Q: What surface does the nanobody cover on its target, a YCII-related domain-containing protein? Here are the sequences.

Target: MEYMILIYADEARYEAMEEGQMASLMAEFAGYTQALEAAGVLRGGGELAPVGSATSVRVRNGKPVVTDGPFAETKEQLGGYYLLACANLDEALVWAGRCPVASLGTIEVRPVTA

Starting nanobody: EVQLVESGGGLVQPGGSLRLSCAASGSIPTNVDKAWYRQAPGKGRELVAGIGRFWFINYADSVKGRFTISRDNAKNTLYLQMNSLRPEDTAVYYCAFKEYIKGSPESIDYWGQGTLVTVSS

Backbone model:
């Protein structure tokens, strides 16, 4: 079964990180991705562009409404994702807890039904 | 305003290694995605490796396990370590930065002039 690992973080905090701290975080992510691949569970992933580059679209009374920015303004912004093929939710939650951002932000695990 | 200059290309035998560098100078934007692209003769430009603003690194399937992208922000330099080179890696390699415009979905792309890598006997 496939699970989305949705990575939420305070973007401003990451933009303010010292170079050494950021390099350490990147090394942790490289190791995490390698572990996902070695376990055969990795199906995809990506880092999203800054939240300020988001565009939101909704339709009201049959008319599209397009606005700049994310749908919701939040303390932590969606910054990236992984798509994992896990046996069950418990396995997906173990991987989510190992994500480097889990201690600095929030990881949402969402099963993919289709 | 930002200037990107690649170096480190050359002629190398199959199985060999090269390390490409991309030096950034001028008005260097701070919040950018960075990448290496390549273009073989008669082919389109393809992504080789990308490094996100914060943590994400991705590689083309054809180079996974052989190439390593890295950066040194203090030196404003992007690197590509290329190991186990094959003749199909022969191409002009380009450094690229993508700058995001605050409050806009648009971006500005900056490109270097390219450095030639030739892998042959």
């Amino acid at each position: 079964m496939e699970y989305m690992i949705l990575i939420y973080a305070d973007e401003a905090r990451y933009e303010a990180m010292e170079e050494g701290q950021m390099a350490s975080l990147m090394a942790e992510f490289a190791g995490y991705t390698q572990a996902l691949e070695a376990a055969g569970v990795l199906r995809g992933g990506g880092e999203l562009a800054p939240v300020g580059s988001a565009t939101s679209v909704r339709v009201r009374n049959g008319k599209p409404v397009v606005t700049d920015g994310p749908f919701a303004e939040t303390k932590e912004q969606l910054g990236g994702y992984y798509l994992l093929a896990c046996a069950n939710l418990d396995e997906a939650l173990v991987w989510a807890g190992r994500c480097p951002v889990a201690s600095l932000g929030t990881i949402e695990v969402r099963p993919v039904t289709a | 305003e930002v200037q990107l200059v690649e170096s480190g290309g050359g002629l190398v035998q199959p199985g060999g290694s090269l390390r490409l560098s991309c030096a950034a100078s001028g008005s260097i934007p701070t919040n950018v995605d960075k990448a290496w692209y390549r273009q073989a003769p008669g082919k389109g430009r393809e992504l080789v490796a990308g490094i996100g603003r914060f943590w994400f690194i991705n590689y083309a399937d054809s180079v996974k396990g052989r190439f390593t992208i890295s950066r040194d922000n203090a030196k404003n330099t992007l690197y590509l370590q290329m190991n186990s080179l094959r003749p199909e890696d022969t191409a002009v390699y380009y450094c690229a930065f993508k700058e995001y415009i605050k409050g806009s979905p648009e971006s500005i792309d900056y490109w270097g002039q390219g450095t030639l890598v030739t892998v042959s006997s």

A: It covers several strands, the flanking helices and nearby loops, a surface mixing glutamates with nonpolar side chains. Numbering runs sequentially along each chain, without an antibody scheme. All structures and binding effects here are computed estimates that experiments would have to confirm.

Q: The first design is Phe56Trp + Tyr100Trp. In CDR2, Phe56 lies over the target's Gly45, Gly46 and Glu47; in CDR3, Tyr100 rests on its Ala49 and Pro50. What happens?

A: The predicted effect is positive, making this the current lead. Both tryptophans keep those contacts, with Trp56 also reaching the target's Tyr82 and Trp100 its Ser53. Larger rings probably cover these small residues better, though neither mutation can be credited alone.

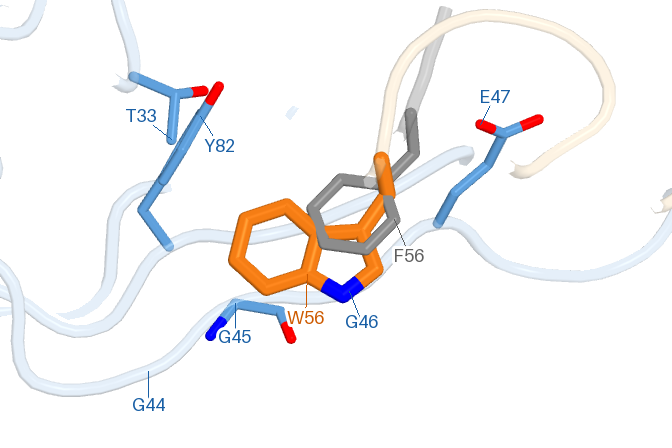
Phe56Trp near the target's Gly45, Gly46, Glu47 and Tyr82, with the old side chain gray, the new one orange and target residues blue. Dashes in these pictures mark polar contacts in a single prediction; the discussion ignores those that don't recur across predictions.

Q: What about Arg53Trp + Trp100Glu? Arg53, in CDR2, touches the target's Pro50 and makes a backbone hydrogen bond with Glu47; Trp100 covers Ala49, Pro50 and Ser53.

A: This has a negative predicted effect. The pose shifts, and although Trp53 packs broadly, including against the target's Glu11 and Tyr14, Glu100 finds no stable partner. Losing a ring and adding negative charge near an acidic surface may both hurt.

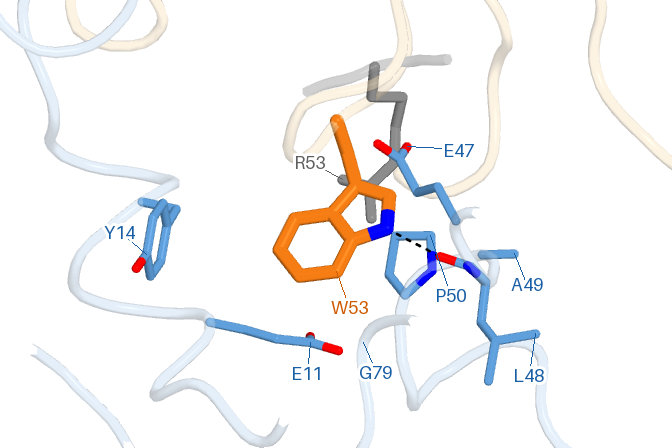
Arg53Trp among the target's Glu11, Tyr14, Glu47 and Pro50.

Q: And Phe54Ser + Trp100Met? Phe54, in CDR2, sits against the target's Tyr14, Met22 and Glu47, while Trp100 still covers the patch around Pro50.

A: The predicted effect is strongly negative, with no reliable binding pose. Removing both rings probably sacrifices too much packing.

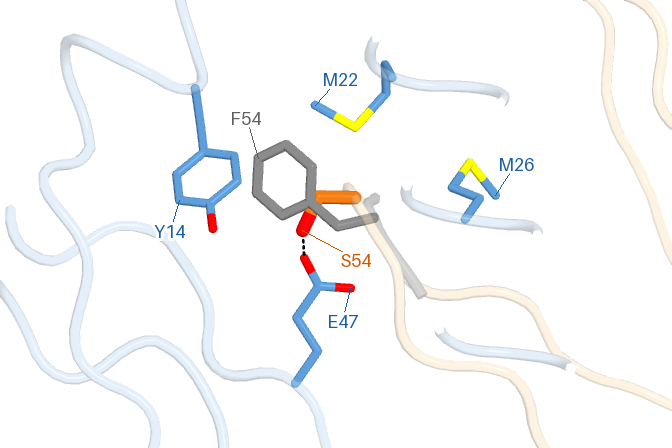
Phe54Ser beside the target's Tyr14, Met22 and Glu47.

Q: Take Gly52Ala + Phe54Tyr. The nanobody's Gly52 only grazes the target's Glu47, and Phe54 has those same neighbours.

A: The pair becomes the current lead, with a positive predicted effect. Ala52 packs against the target's Glu47, while Tyr54 keeps the ring contacts and hydrogen-bonds to Glu15. A methyl plausibly fills a small gap while the hydroxyl serves a nearby carboxylate.

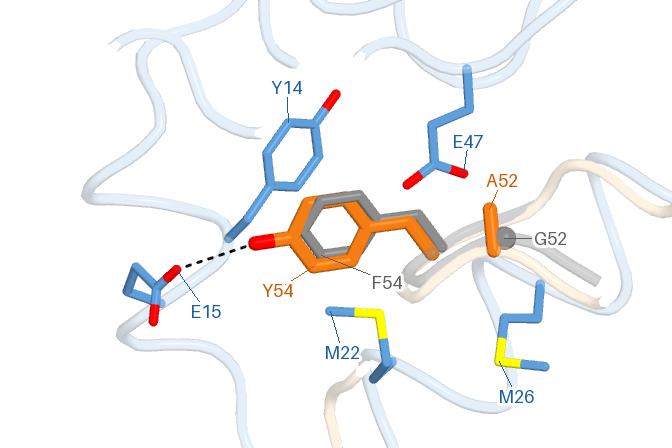
Gly52Ala + Phe54Tyr with the target's Tyr14, Glu15, Met22 and Glu47.

Q: How does Ala52Gly + Trp56Arg fare? Ala52 touches the target's Glu47, and Trp56 spans Gly45 to Glu47 and Tyr82.

A: Its predicted effect is large and negative, and the complex cannot be modelled with confidence. Earlier leads tolerate glycine at 52, so suspicion falls on Arg56, likely a poor substitute for a broad ring over glycines.

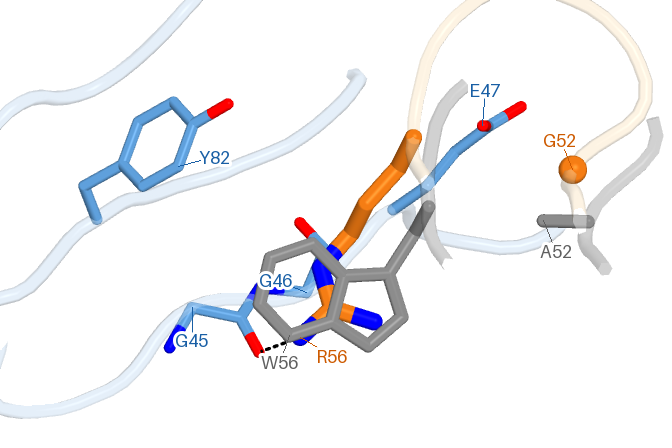
Ala52Gly + Trp56Arg near the target's Gly45, Gly46, Glu47 and Tyr82.

Q: Consider Tyr54His + Trp55Lys. Tyr54 contacts the target's Tyr14, Glu15, Met22 and Glu47; Trp55 nestles among Ile7, Phe29, Glu47, Gly80 and Tyr82.

A: No dependable pose emerges, and the predicted effect is sharply negative. Lysine would put a charge in a largely hydrophobic pocket, and the smaller histidine may add to the loss.

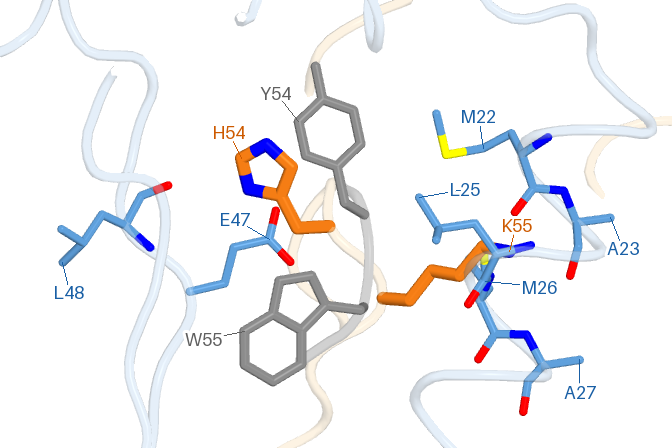
Tyr54His + Trp55Lys laid onto the earlier design's pose, near the target's Met22, Leu25, Met26 and Glu47.

Q: What of Thr30Ile + Tyr54Arg? Thr30, in CDR1, has no lasting target contact, while Tyr54 packs and hydrogen-bonds as before.

A: The effect is predicted to be negative. Ile30 makes no steady contact either. Arg54 still meets the target's Tyr14 and Glu47 but loses Met22 and the bond to Glu15, suggesting that a ring fits better than a positive charge despite the nearby acids.

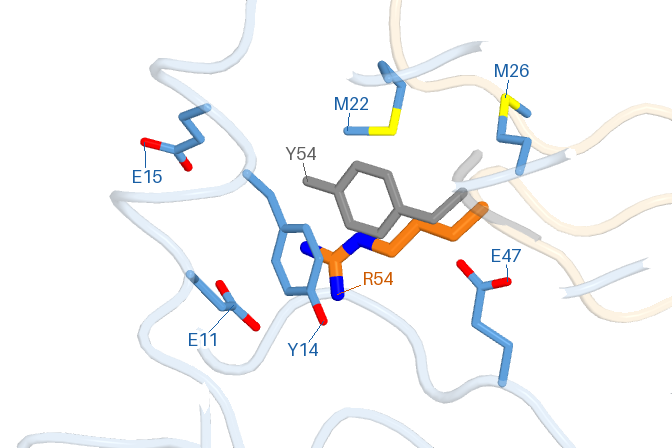
Tyr54Arg amid the target's Tyr14, Glu15, Met22 and Glu47.

Q: Suppose Trp55Asn comes alone, replacing the ring in the target's Ile7 and Phe29 pocket?

A: That gives a strongly negative predicted effect. Asn55 touches only the target's Met26, losing the pocket and the backbone hydrogen bond with Glu47. This single mutation points to Trp55 as an anchor that a small polar residue cannot replace.

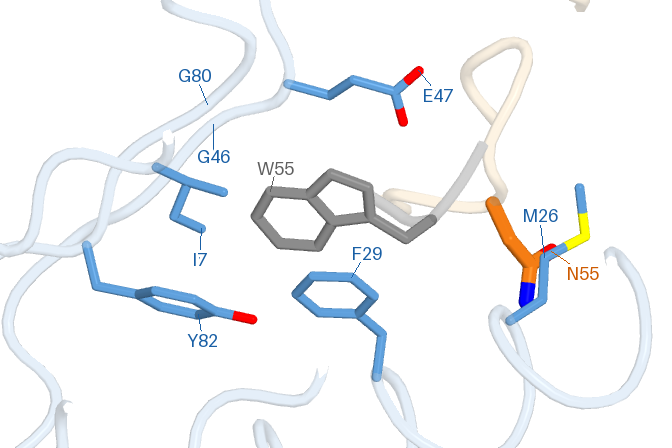
Trp55Asn with the target's Ile7, Met26, Phe29 and Tyr82.

Q: And Ala52Lys + Trp55Asn, changing both the methyl against the target's Glu47 and that pocket ring?

A: Again the predicted effect is heavily negative, now without a trustworthy pose. Asn55 is already damaging alone, so this says little about Lys52.

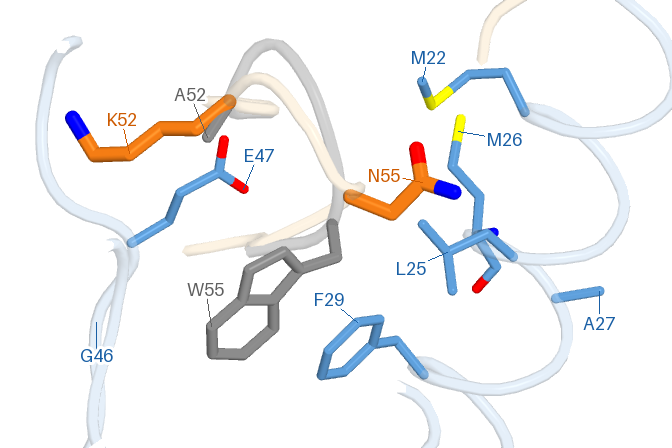
Ala52Lys + Trp55Asn overlaid on the earlier design's pose, near the target's Met26, Phe29 and Glu47.

Q: In CDR1, neither Thr30 nor Asn31 touches the target consistently. What does Thr30Lys + Asn31Lys do?

A: A positive predicted effect makes it the current lead. Lys31 hydrogen-bonds to the backbone of the target's Glu15 and Met17 and packs against Glu15 and Met22, which Lys30 brushes. Lysine's reach and charge seem suited to the exposed carbonyls at this acidic helix end.

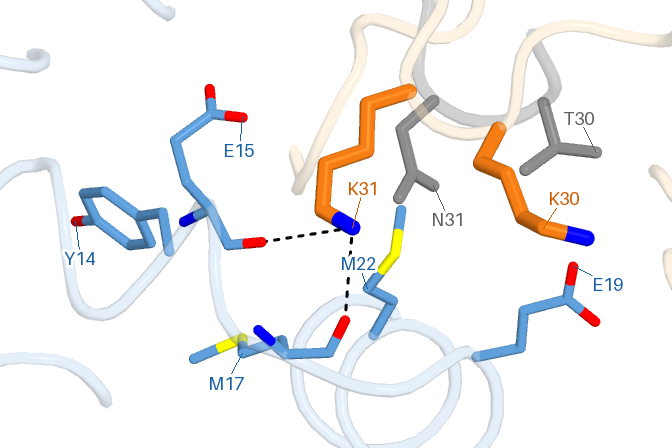
Thr30Lys + Asn31Lys by the target's Glu15, Met17, Glu19 and Met22.

Q: Next is Trp55Tyr + Ser104Thr. Trp55 fills the target's Ile7 and Phe29 pocket, and Ser104, in CDR3, bonds backbone to backbone with the target's Gly52.

A: The predicted effect comes out negative. Yet Tyr55 stays in the pocket and hydrogen-bonds to the backbone of the target's Gly46 and Tyr81, while Thr104 adds a backbone bond to Ser53. The nanobody's Lys31 and Ile51 lose their contacts with Met17 and Met26, respectively, but the contacts do not clearly explain the result.

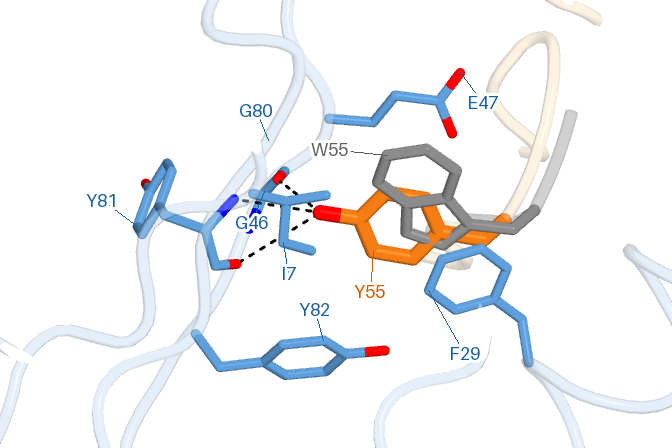
Trp55Tyr among the target's Ile7, Phe29, Gly46 and Tyr81.

Q: What about Lys31Ser, at the residue that meets the target's Glu15, Met17 and Met22?

A: The predicted effect is neutral, so Lys31 stays. Ser31 has no steady contact, but Lys30 takes over the hydrogen bonds to the target's Glu15 and Met17. Apparently either lysine can do this job.

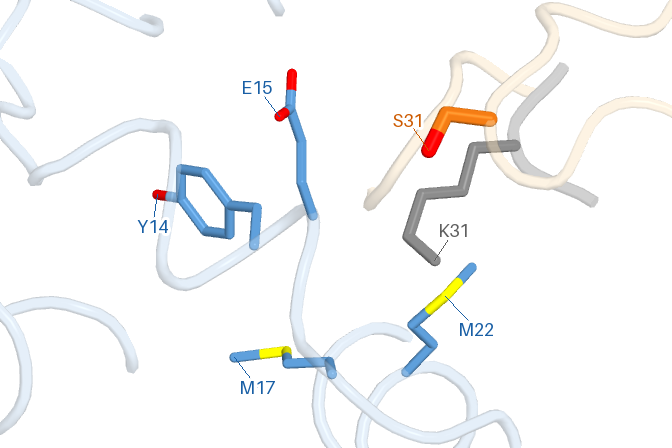
Lys31Ser near the target's Glu15, Met17 and Met22.

Q: Pro29, also in CDR1, has no persistent contact with the target. How does Pro29Ala turn out?

A: Its predicted effect is positive, and it becomes the current lead. Ala29 also stays off the target, but the nanobody's Arg53 gains a salt bridge to Glu11, Tyr54 packs against Glu15, and Trp55 reaches Leu25. Removing proline's backbone constraint may let the neighbouring loop settle.

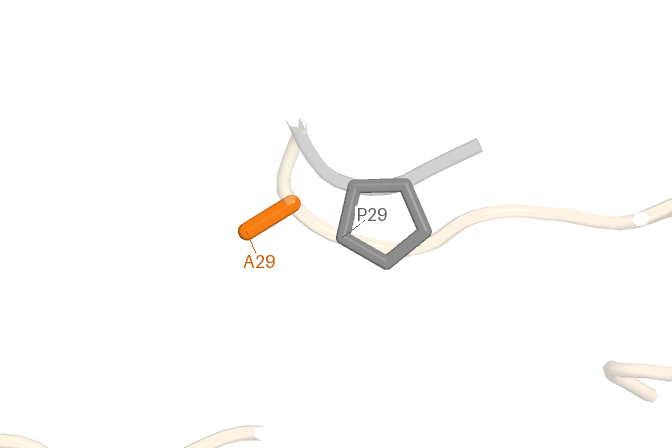
Pro29Ala, with no target residue close enough to draw.

Q: Then Arg53Lys + Gly103Asn? Arg53 forms salt bridges with the target's Glu11 and Glu47, bonds to the Leu48 backbone and lies on Ala49 and Pro50. Gly103, in CDR3, skims the target's Gly52.

A: The predicted effect is essentially nil, and the current lead stands. Lys53 pairs with the target's Glu15 instead and keeps Pro50, while Asn103 remains peripheral. With several glutamates in reach, either positive side chain may serve.

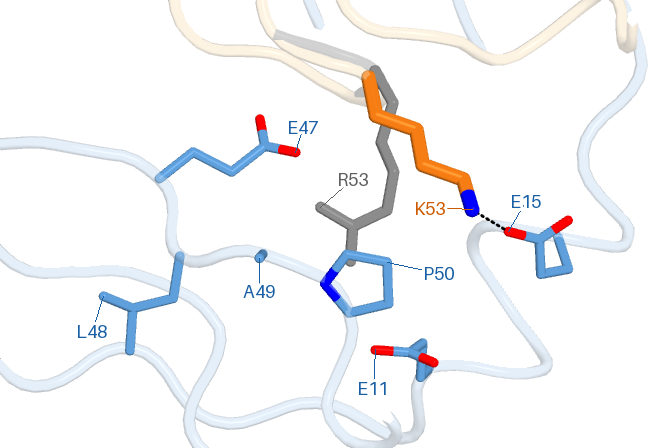
Arg53Lys with the target's Glu11, Glu15, Glu47 and Pro50.

Q: How about Tyr54Phe + Trp56Phe? Tyr54 hydrogen-bonds to the target's Glu15, and Trp56 extends to its Tyr82.

A: Restoring the starting residues has a negative predicted effect. Both rings keep most of their packing, but those particular contacts vanish, and the nanobody's Arg53 trades Glu47, Leu48 and Ala49 for Glu15. The hydroxyl, the larger ring or both probably matter.

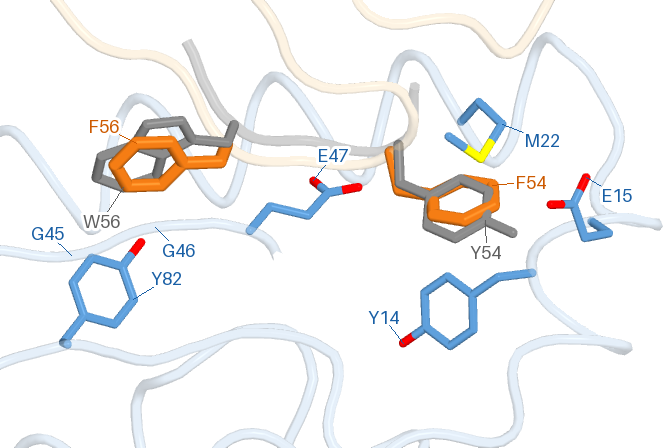
Tyr54Phe + Trp56Phe beside the target's Tyr14, Glu15, Glu47 and Tyr82.

Q: And Arg53Ile + Ser104Asn? Arg53 bridges the target's Glu11 and Glu47, and Ser104 has its backbone bond to the target's Gly52.

A: Here the predicted effect is negative. Ile53 touches the target's Pro50 and makes a backbone bond with Glu47 but cannot form salt bridges. Asn104 loses its bond, as does Tyr54 with the target's Glu15. Lost polar pairing is the likely cost, though either mutation could be responsible.

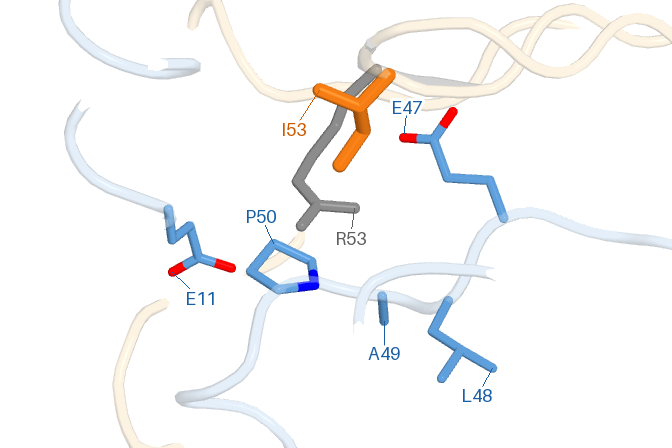
Arg53Ile near the target's Glu11, Glu47 and Pro50.

Q: Which design is best overall?

A: The one carrying Pro29Ala + Thr30Lys + Asn31Lys + Gly52Ala + Phe54Tyr + Phe56Trp + Tyr100Trp. Its predicted gain over the start is large, and its interface is modelled confidently.

Final nanobody: EVQLVESGGGLVQPGGSLRLSCAASGSIAKKVDKAWYRQAPGKGRELVAGIARYWWINYADSVKGRFTISRDNAKNTLYLQMNSLRPEDTAVYYCAFKEWIKGSPESIDYWGQGTLVTVSS

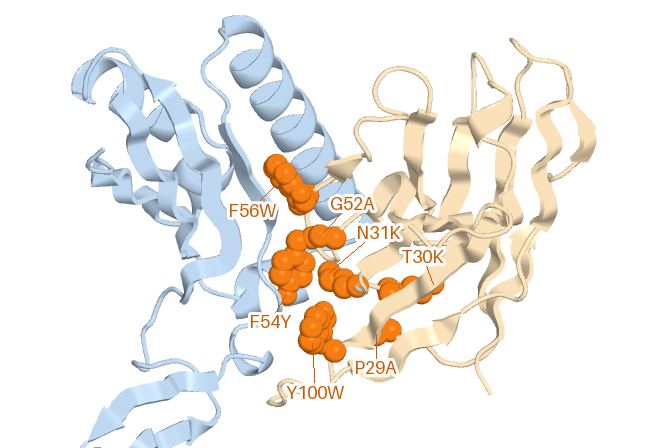
The whole final complex, with the target pale blue, the binder pale orange and side chains that differ from the start as orange spheres.

Q: So what does this target want from a binder?

A: The predictions favor an aromatic CDR2, hydrogen-bonded through its backbone to the target's Glu47. Trp55 fills the pocket at the target's Ile7 and Phe29, Tyr54 offers a ring to Tyr14 and a hydroxyl to Glu15, and Trp56 covers the glycines beside Tyr82. The nanobody's Ala52 adds a small contact, and Trp100 covers the target's Ala49 and Pro50.

Around that core, they favor positive charge at binder position 53, a lysine at 30 or 31, and alanine over proline at 29. They argue against small or charged replacements for the rings at 54 to 56 and 100, and against losing the charge at 53, although most of that evidence comes from paired mutations.